Mutations in a minibinder against a FrmR family regulator

The binder covered a largely helical surface of a DNA-binding FrmR family transcriptional regulator from Burkholderiales, where nonpolar side chains lay among charged and polar ones. All structures here were modelled, and each mutation's effect was judged by comparing predicted interfaces, without any measurement.

Target sequence: MPHSAEEKKRVITRLRRIRGQTEALERAVEAGTDCGALLQQLSALRGAATGLMAEVLDSHLRETFGAAGEKPADAQAEIEQVMRIVRSYLR

Starting binder, 94 residues: MRKRKKLTEGELEEQRAQAAVLFKALEADPSAKGIKAYGEGLEQFDPEVQKEQIVALLVLNGKKHGLSDESIETIKEDFLIVAAPVAAEREANQ

Predicted starting complex, target first:
């Protein structure tokens, strides 16, 4: 769950982009866009949703690991590497 | 090439044994450098084995930093939620 105001803003920005993609897709369907192009737009929308899920998970992990508020610098570097592995797998 | 091959149960178990060797090395050096090397090694394995290993990594790192068992389970569940579409998609493409 997004924790900080900055994290919430990033998630909402991604949601707004997804909303725009959905609206563009609706217009493309109304205009009779071919199936191949529609499938490419749907694939991009799915990728945007996956990216948002990764962002929310990243925020959750960082919040959970940082709940005490104080961590050694090596702990931050370790969490960063964990998240790189997670993001690579999800992509 | 490997991502598109359907593995037998025996081939998956062989990969799990290989992954266990990587995990033992990580346990011996669970630093940021060790985690990076571990992650690079995971790329060679079937997506199912990779998913299992990422769960193990989350547990090890969480325990190292003193997370409660409940917090660790929540992190595992959340990862598995986001991983489910990836696994289904990779299966469909095989």

The binder's second and third helices lay mainly along the target stretch from Ala75 to Tyr89, and its fourth helix ran from target Thr64 toward Arg46. Every mutation below was in the binder, and each candidate was built from and compared with the best design so far.

The first candidate was Pro30Asn/Ala83Met. Pro30, in a loop, grazed target Glu78, and Ala83, in the fourth helix, grazed target Tyr89 and Leu90. The pair was predicted to be neutral. Methionine rested against both of those nonpolar residues, but binder Val86 lost them, suggesting that one contact had merely replaced another.

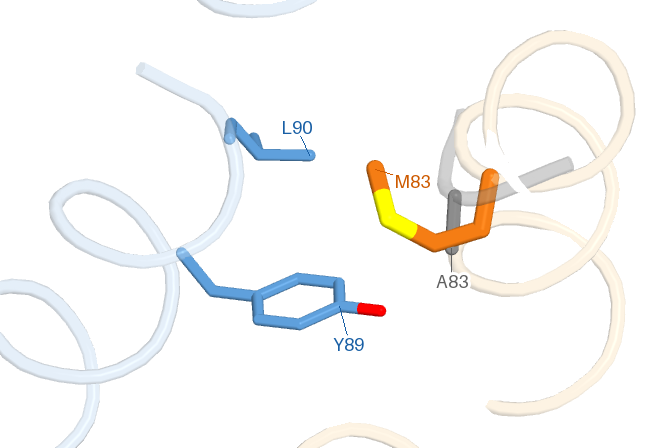
Ala83Met beside target Tyr89 and Leu90, with the old side chain gray, the new one orange and target residues blue. Here and below, any dashes link polar atoms that lie close in one sampled model; the text goes by what most predictions agree on, which may be fewer bonds.

Pro85Ala changed a fourth-helix residue with no consistent target contact. It was computed to be favorable and was carried forward. Alanine met target Met53, and binder Val82 gained target Ala54. Proline cannot donate a backbone hydrogen bond, so replacing it probably let the helix settle, with a methyl group small enough to fit against the target.

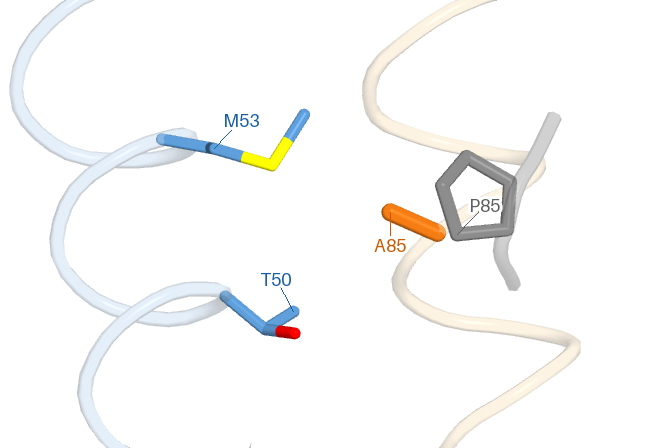
Pro85Ala with target Thr50 and Met53.

In Lys36Tyr/Lys64Asn, the first lysine lay against target Gln81 from the second helix, and the other formed a salt bridge to target Glu78 from the third. By the model, this candidate was about as likely to bind. Tyrosine kept the Gln81 contact, while asparagine lost touch with the target. Binder His65 made closer contact with Glu78, perhaps offsetting the lost bridge.

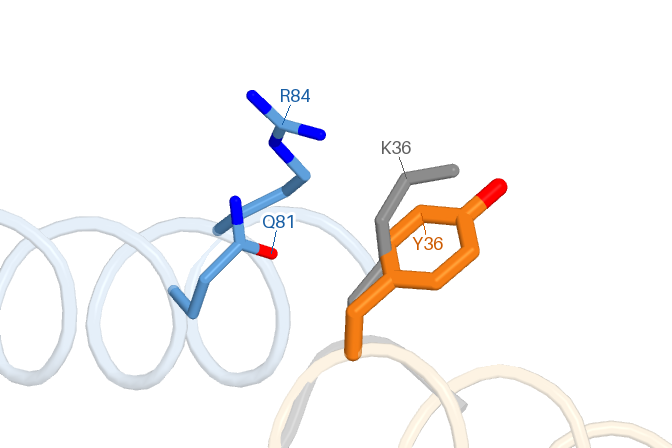
Lys36Tyr with target Gln81 and Arg84.

Thr74Lys/Glu89Val altered both ends of the fourth helix. Thr74 brushed target His60, and Glu89 touched target Thr50 and Arg46, forming a salt bridge with the latter. The predicted effect was neutral. Lys74 remained peripheral, and valine kept both neighbors without the charge pairing, which suggested that this bridge was replaceable.

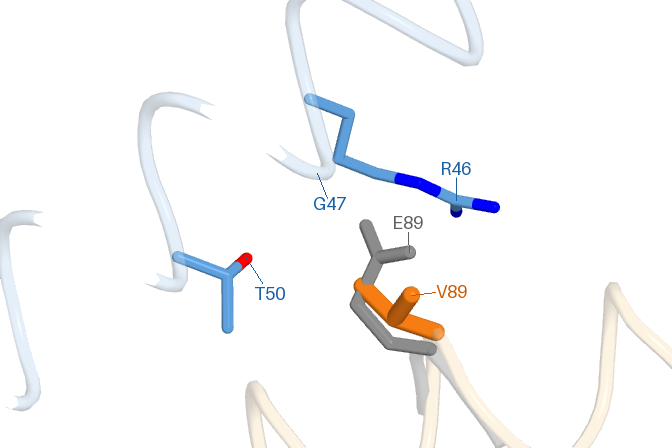
Glu89Val with target Arg46, Gly47 and Thr50.

Next came Ala87Glu, at a fourth-helix position that did not regularly reach the target. It was computed to make little difference. Glutamate formed a hydrogen bond to target Tyr89, but the backbone of binder Pro47 lost its own bond to that residue, plausibly an even trade.

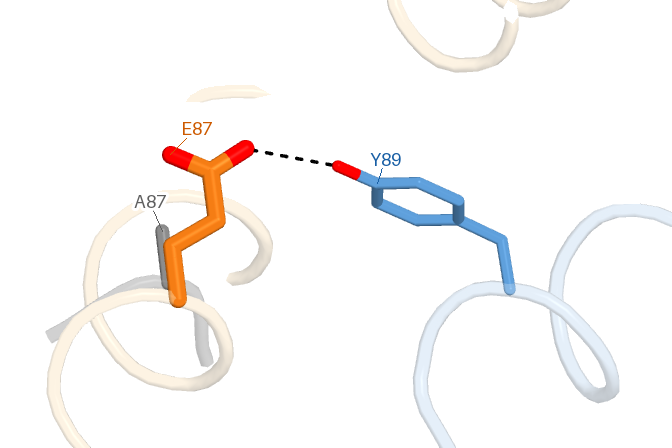
Ala87Glu with target Tyr89.

Leu42Val/Arg90Asp replaced a second-helix leucine that skimmed target Ile85 and a fourth-helix arginine hydrogen-bonded to the backbone of target Tyr89. The combination was predicted to be deleterious. Neither new residue held a target contact, and despite gains elsewhere, binder Pro47, Leu57 and Asn61 lost target Tyr89, Ile85 and Val82, respectively. The third helix may have loosened, though neither mutation could be blamed individually.

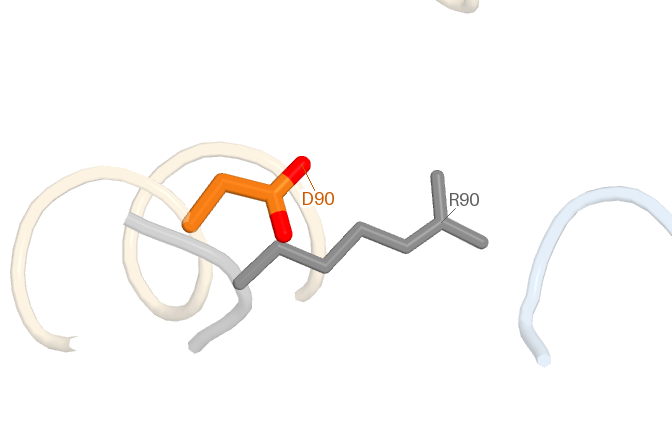
Arg90Asp, with the old binder overlaid on the new pose and no target residue near enough to draw.

Gln50Tyr/Arg90Ile involved two partners of target Tyr89: Gln50 leaned on it from the third helix, and Arg90 bonded to its backbone. The model rated binding about equally likely. Tyrosine kept the contact and isoleucine made none, while binder Met1 formed backbone hydrogen bonds with target Tyr89 and Arg91. Arginine thus seemed dispensable, at least with the binder's N-terminus standing in.

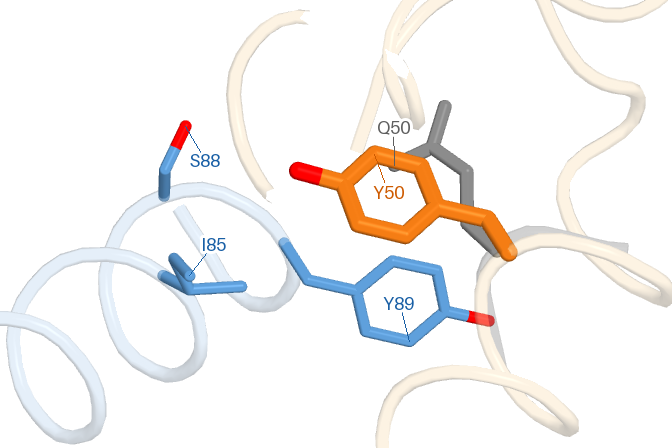
Gln50Tyr with target Ile85, Ser88 and Tyr89.

Glu43Phe placed an aromatic ring on the second helix, where glutamate had no lasting target contact. The mutation was predicted to be neutral. The ring lay against target Ile85, Ser88 and Tyr89, a chemically reasonable match, and the contacts did not explain why it brought no gain.

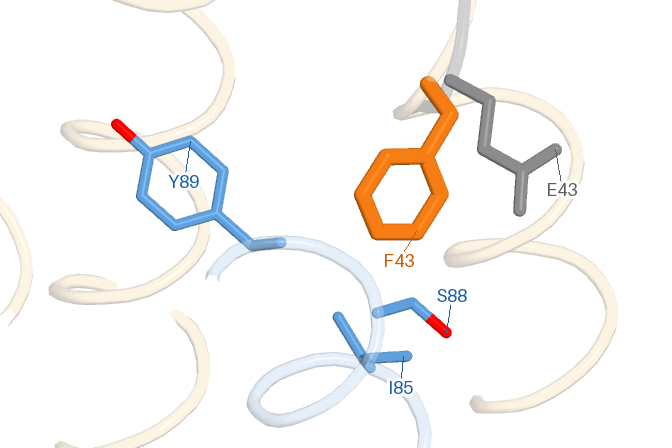
Glu43Phe with target Ile85, Ser88 and Tyr89.

Lys64Arg exchanged the lysine paired with target Glu78 for another cation. No appreciable change was computed. Arginine preserved the salt bridge and also reached target Pro72, but extra contact at this edge apparently counted for little.

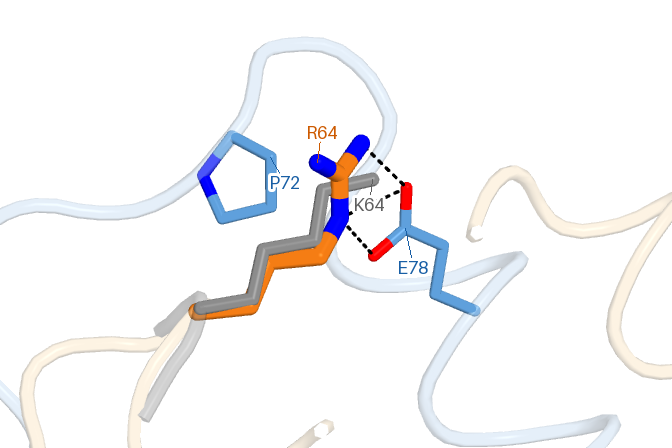
Lys64Arg with target Pro72 and Glu78.

Val82Leu enlarged a fourth-helix residue nestled among target Met53, Ala54, Leu57 and Leu90. This candidate was less likely to bind, by the model. Leucine lost Ala54, and although some contacts formed elsewhere, the third helix gave up contacts with target Val82, Ile85 and Tyr89. The pocket probably suited valine's compact shape, with the longer side chain shifting the binder.

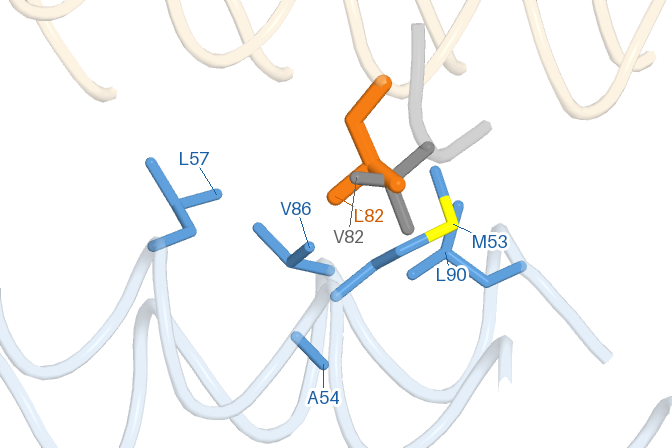
Val82Leu with target Met53, Ala54, Leu57, Val86 and Leu90.

One turn along, Val86Lys changed a residue resting on target Leu90. Its computed effect was neutral. Lysine kept that contact and bonded to the backbone of target Arg91, while the salt bridge from binder Glu89 to target Arg46 disappeared. The gain and loss may have cancelled.

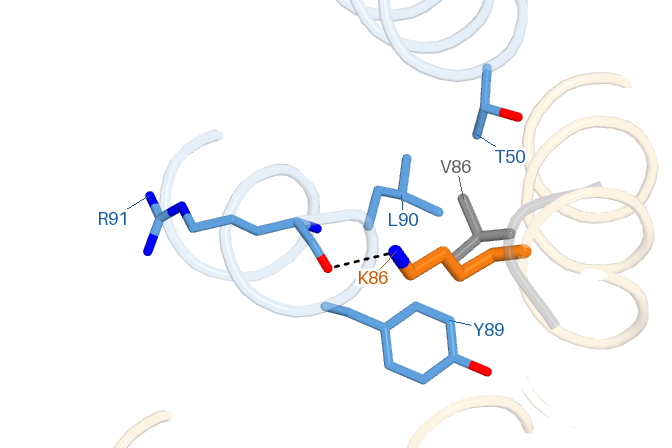
Val86Lys with target Thr50, Tyr89, Leu90 and Arg91.

Lys64Tyr/Phe79Met replaced the lysine bridging to target Glu78 and a fourth-helix phenylalanine touching target Leu57, Val86 and Tyr89. The predicted likelihood of binding hardly moved. Tyrosine only grazed Glu78, and methionine lay against target Tyr89 and Leu90. A flexible nonpolar chain could apparently substitute for the ring, and the bridge again looked optional.

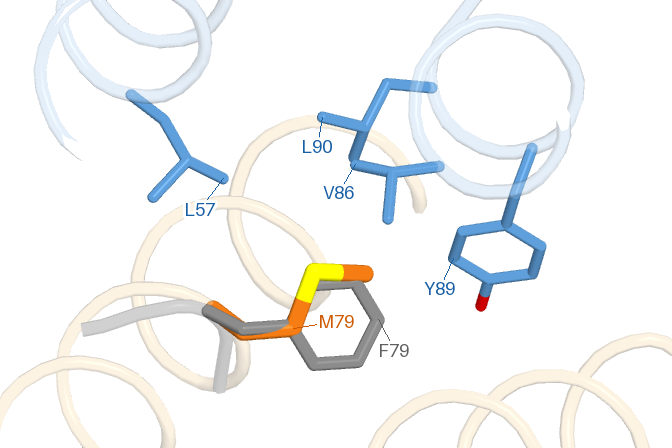
Phe79Met with target Leu57, Val86, Tyr89 and Leu90.

Ala85Leu added bulk to the alanine facing target Met53. It was computed to be unfavorable. Leucine still touched Met53 and found no new partner, so the contacts alone did not account for the result. Together with the proline comparison, it suggested a preference for a residue both small and comfortable in a helix.

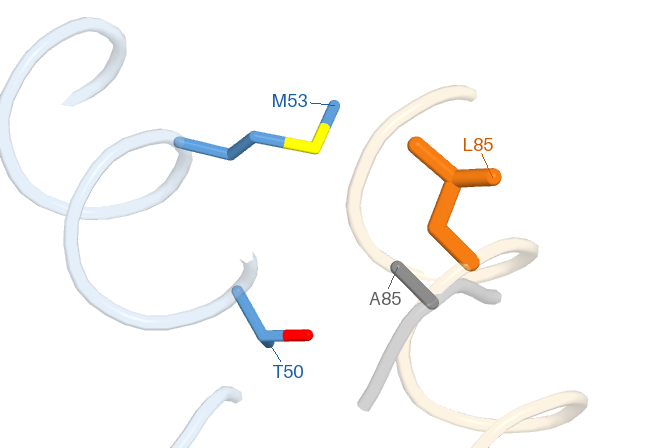
Ala85Leu with target Thr50 and Met53.

Ala32Gly removed a second-helix methyl group that sat against target Ala77 and Glu78. The prediction was neutral. Glycine retained only a faint contact with Glu78, while binder Asn61 gained target Phe65. The methyl group probably contributed little.

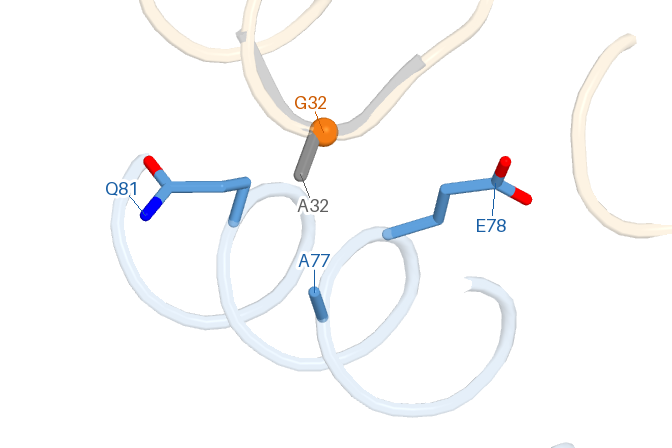
Ala32Gly with target Ala77, Glu78 and Gln81.

Phe79Leu shrank the side chain spanning target Leu57, Val86 and Tyr89. By the model, it left the design neither more nor less likely to bind. Leucine kept only Leu57. As with methionine, a smaller hydrophobic residue appeared to be enough.

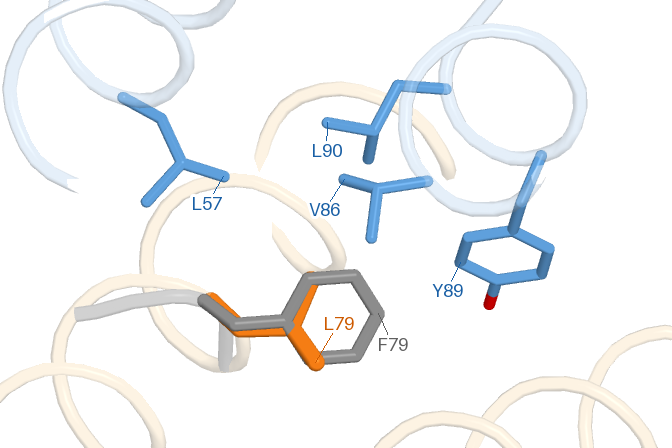
Phe79Leu with target Leu57, Val86, Tyr89 and Leu90.

In Asn61Gln/Thr74Arg, the third-helix asparagine touched target Val82, and the threonine brushed target His60. The pair was predicted to be beneficial and was kept. Glutamine reached target Phe65 as well as Val82, and binder His65 gained contact with target Phe65 and Glu78, while arginine stayed marginal to His60. Glutamine's extra methylene may have filled the space beside those nonpolar residues, but the two mutations were not tested separately.

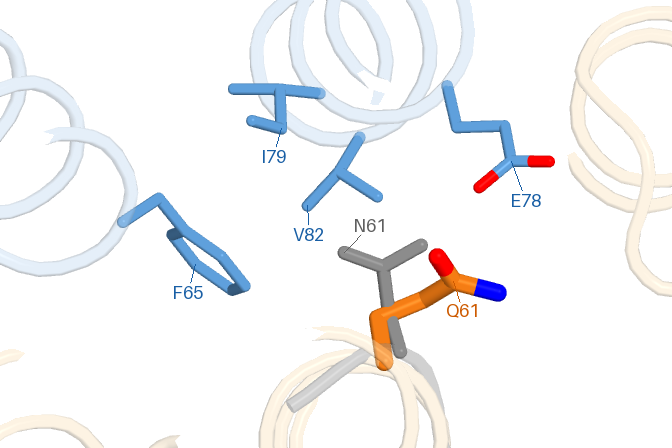
Asn61Gln with target Phe65, Glu78, Ile79 and Val82.

The best design overall carried Asn61Gln/Thr74Arg/Pro85Ala. By the model, it was far more likely to bind than the starting design, and its interface was predicted with confidence.

Final binder: MRKRKKLTEGELEEQRAQAAVLFKALEADPSAKGIKAYGEGLEQFDPEVQKEQIVALLVLQGKKHGLSDESIERIKEDFLIVAAAVAAEREANQ

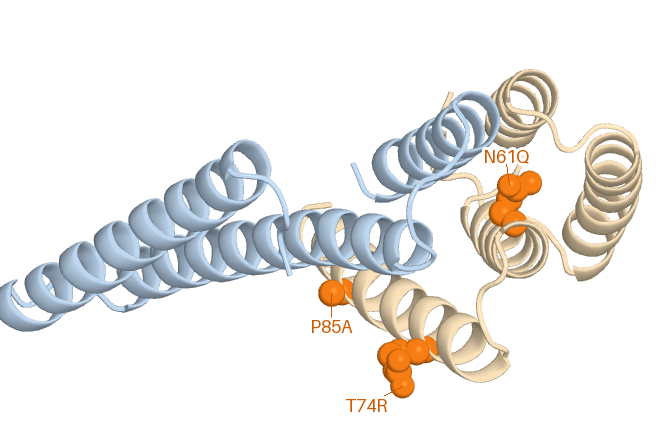
The final complex, with the target pale blue, the binder pale orange and side chains that differ from the start as orange spheres.

For this target, the predictions favored close-fitting nonpolar coverage of two patches. At target Met53, Ala54, Leu57 and Leu90, they preferred compact binder residues, valine at 82 and alanine at 85, while binder position 79 accepted phenylalanine, leucine or methionine. The other patch, target Phe65, Val82, Ile85 and Tyr89, was covered in the models by binder Ile35, Ile54, Leu57, Leu67 and Ile75, with His65 also hydrogen-bonding to target Glu78. These binder residues were never varied, so their importance was inferred from contacts alone. Glutamine at binder position 61 was favored in company with Arg74.

The predictions were largely indifferent to the salt bridges with target Arg46 and Glu78, and to added contacts around target Tyr89. They disfavored proline at binder position 85, leucine at 82 or 85, and the Leu42Val/Arg90Asp pair.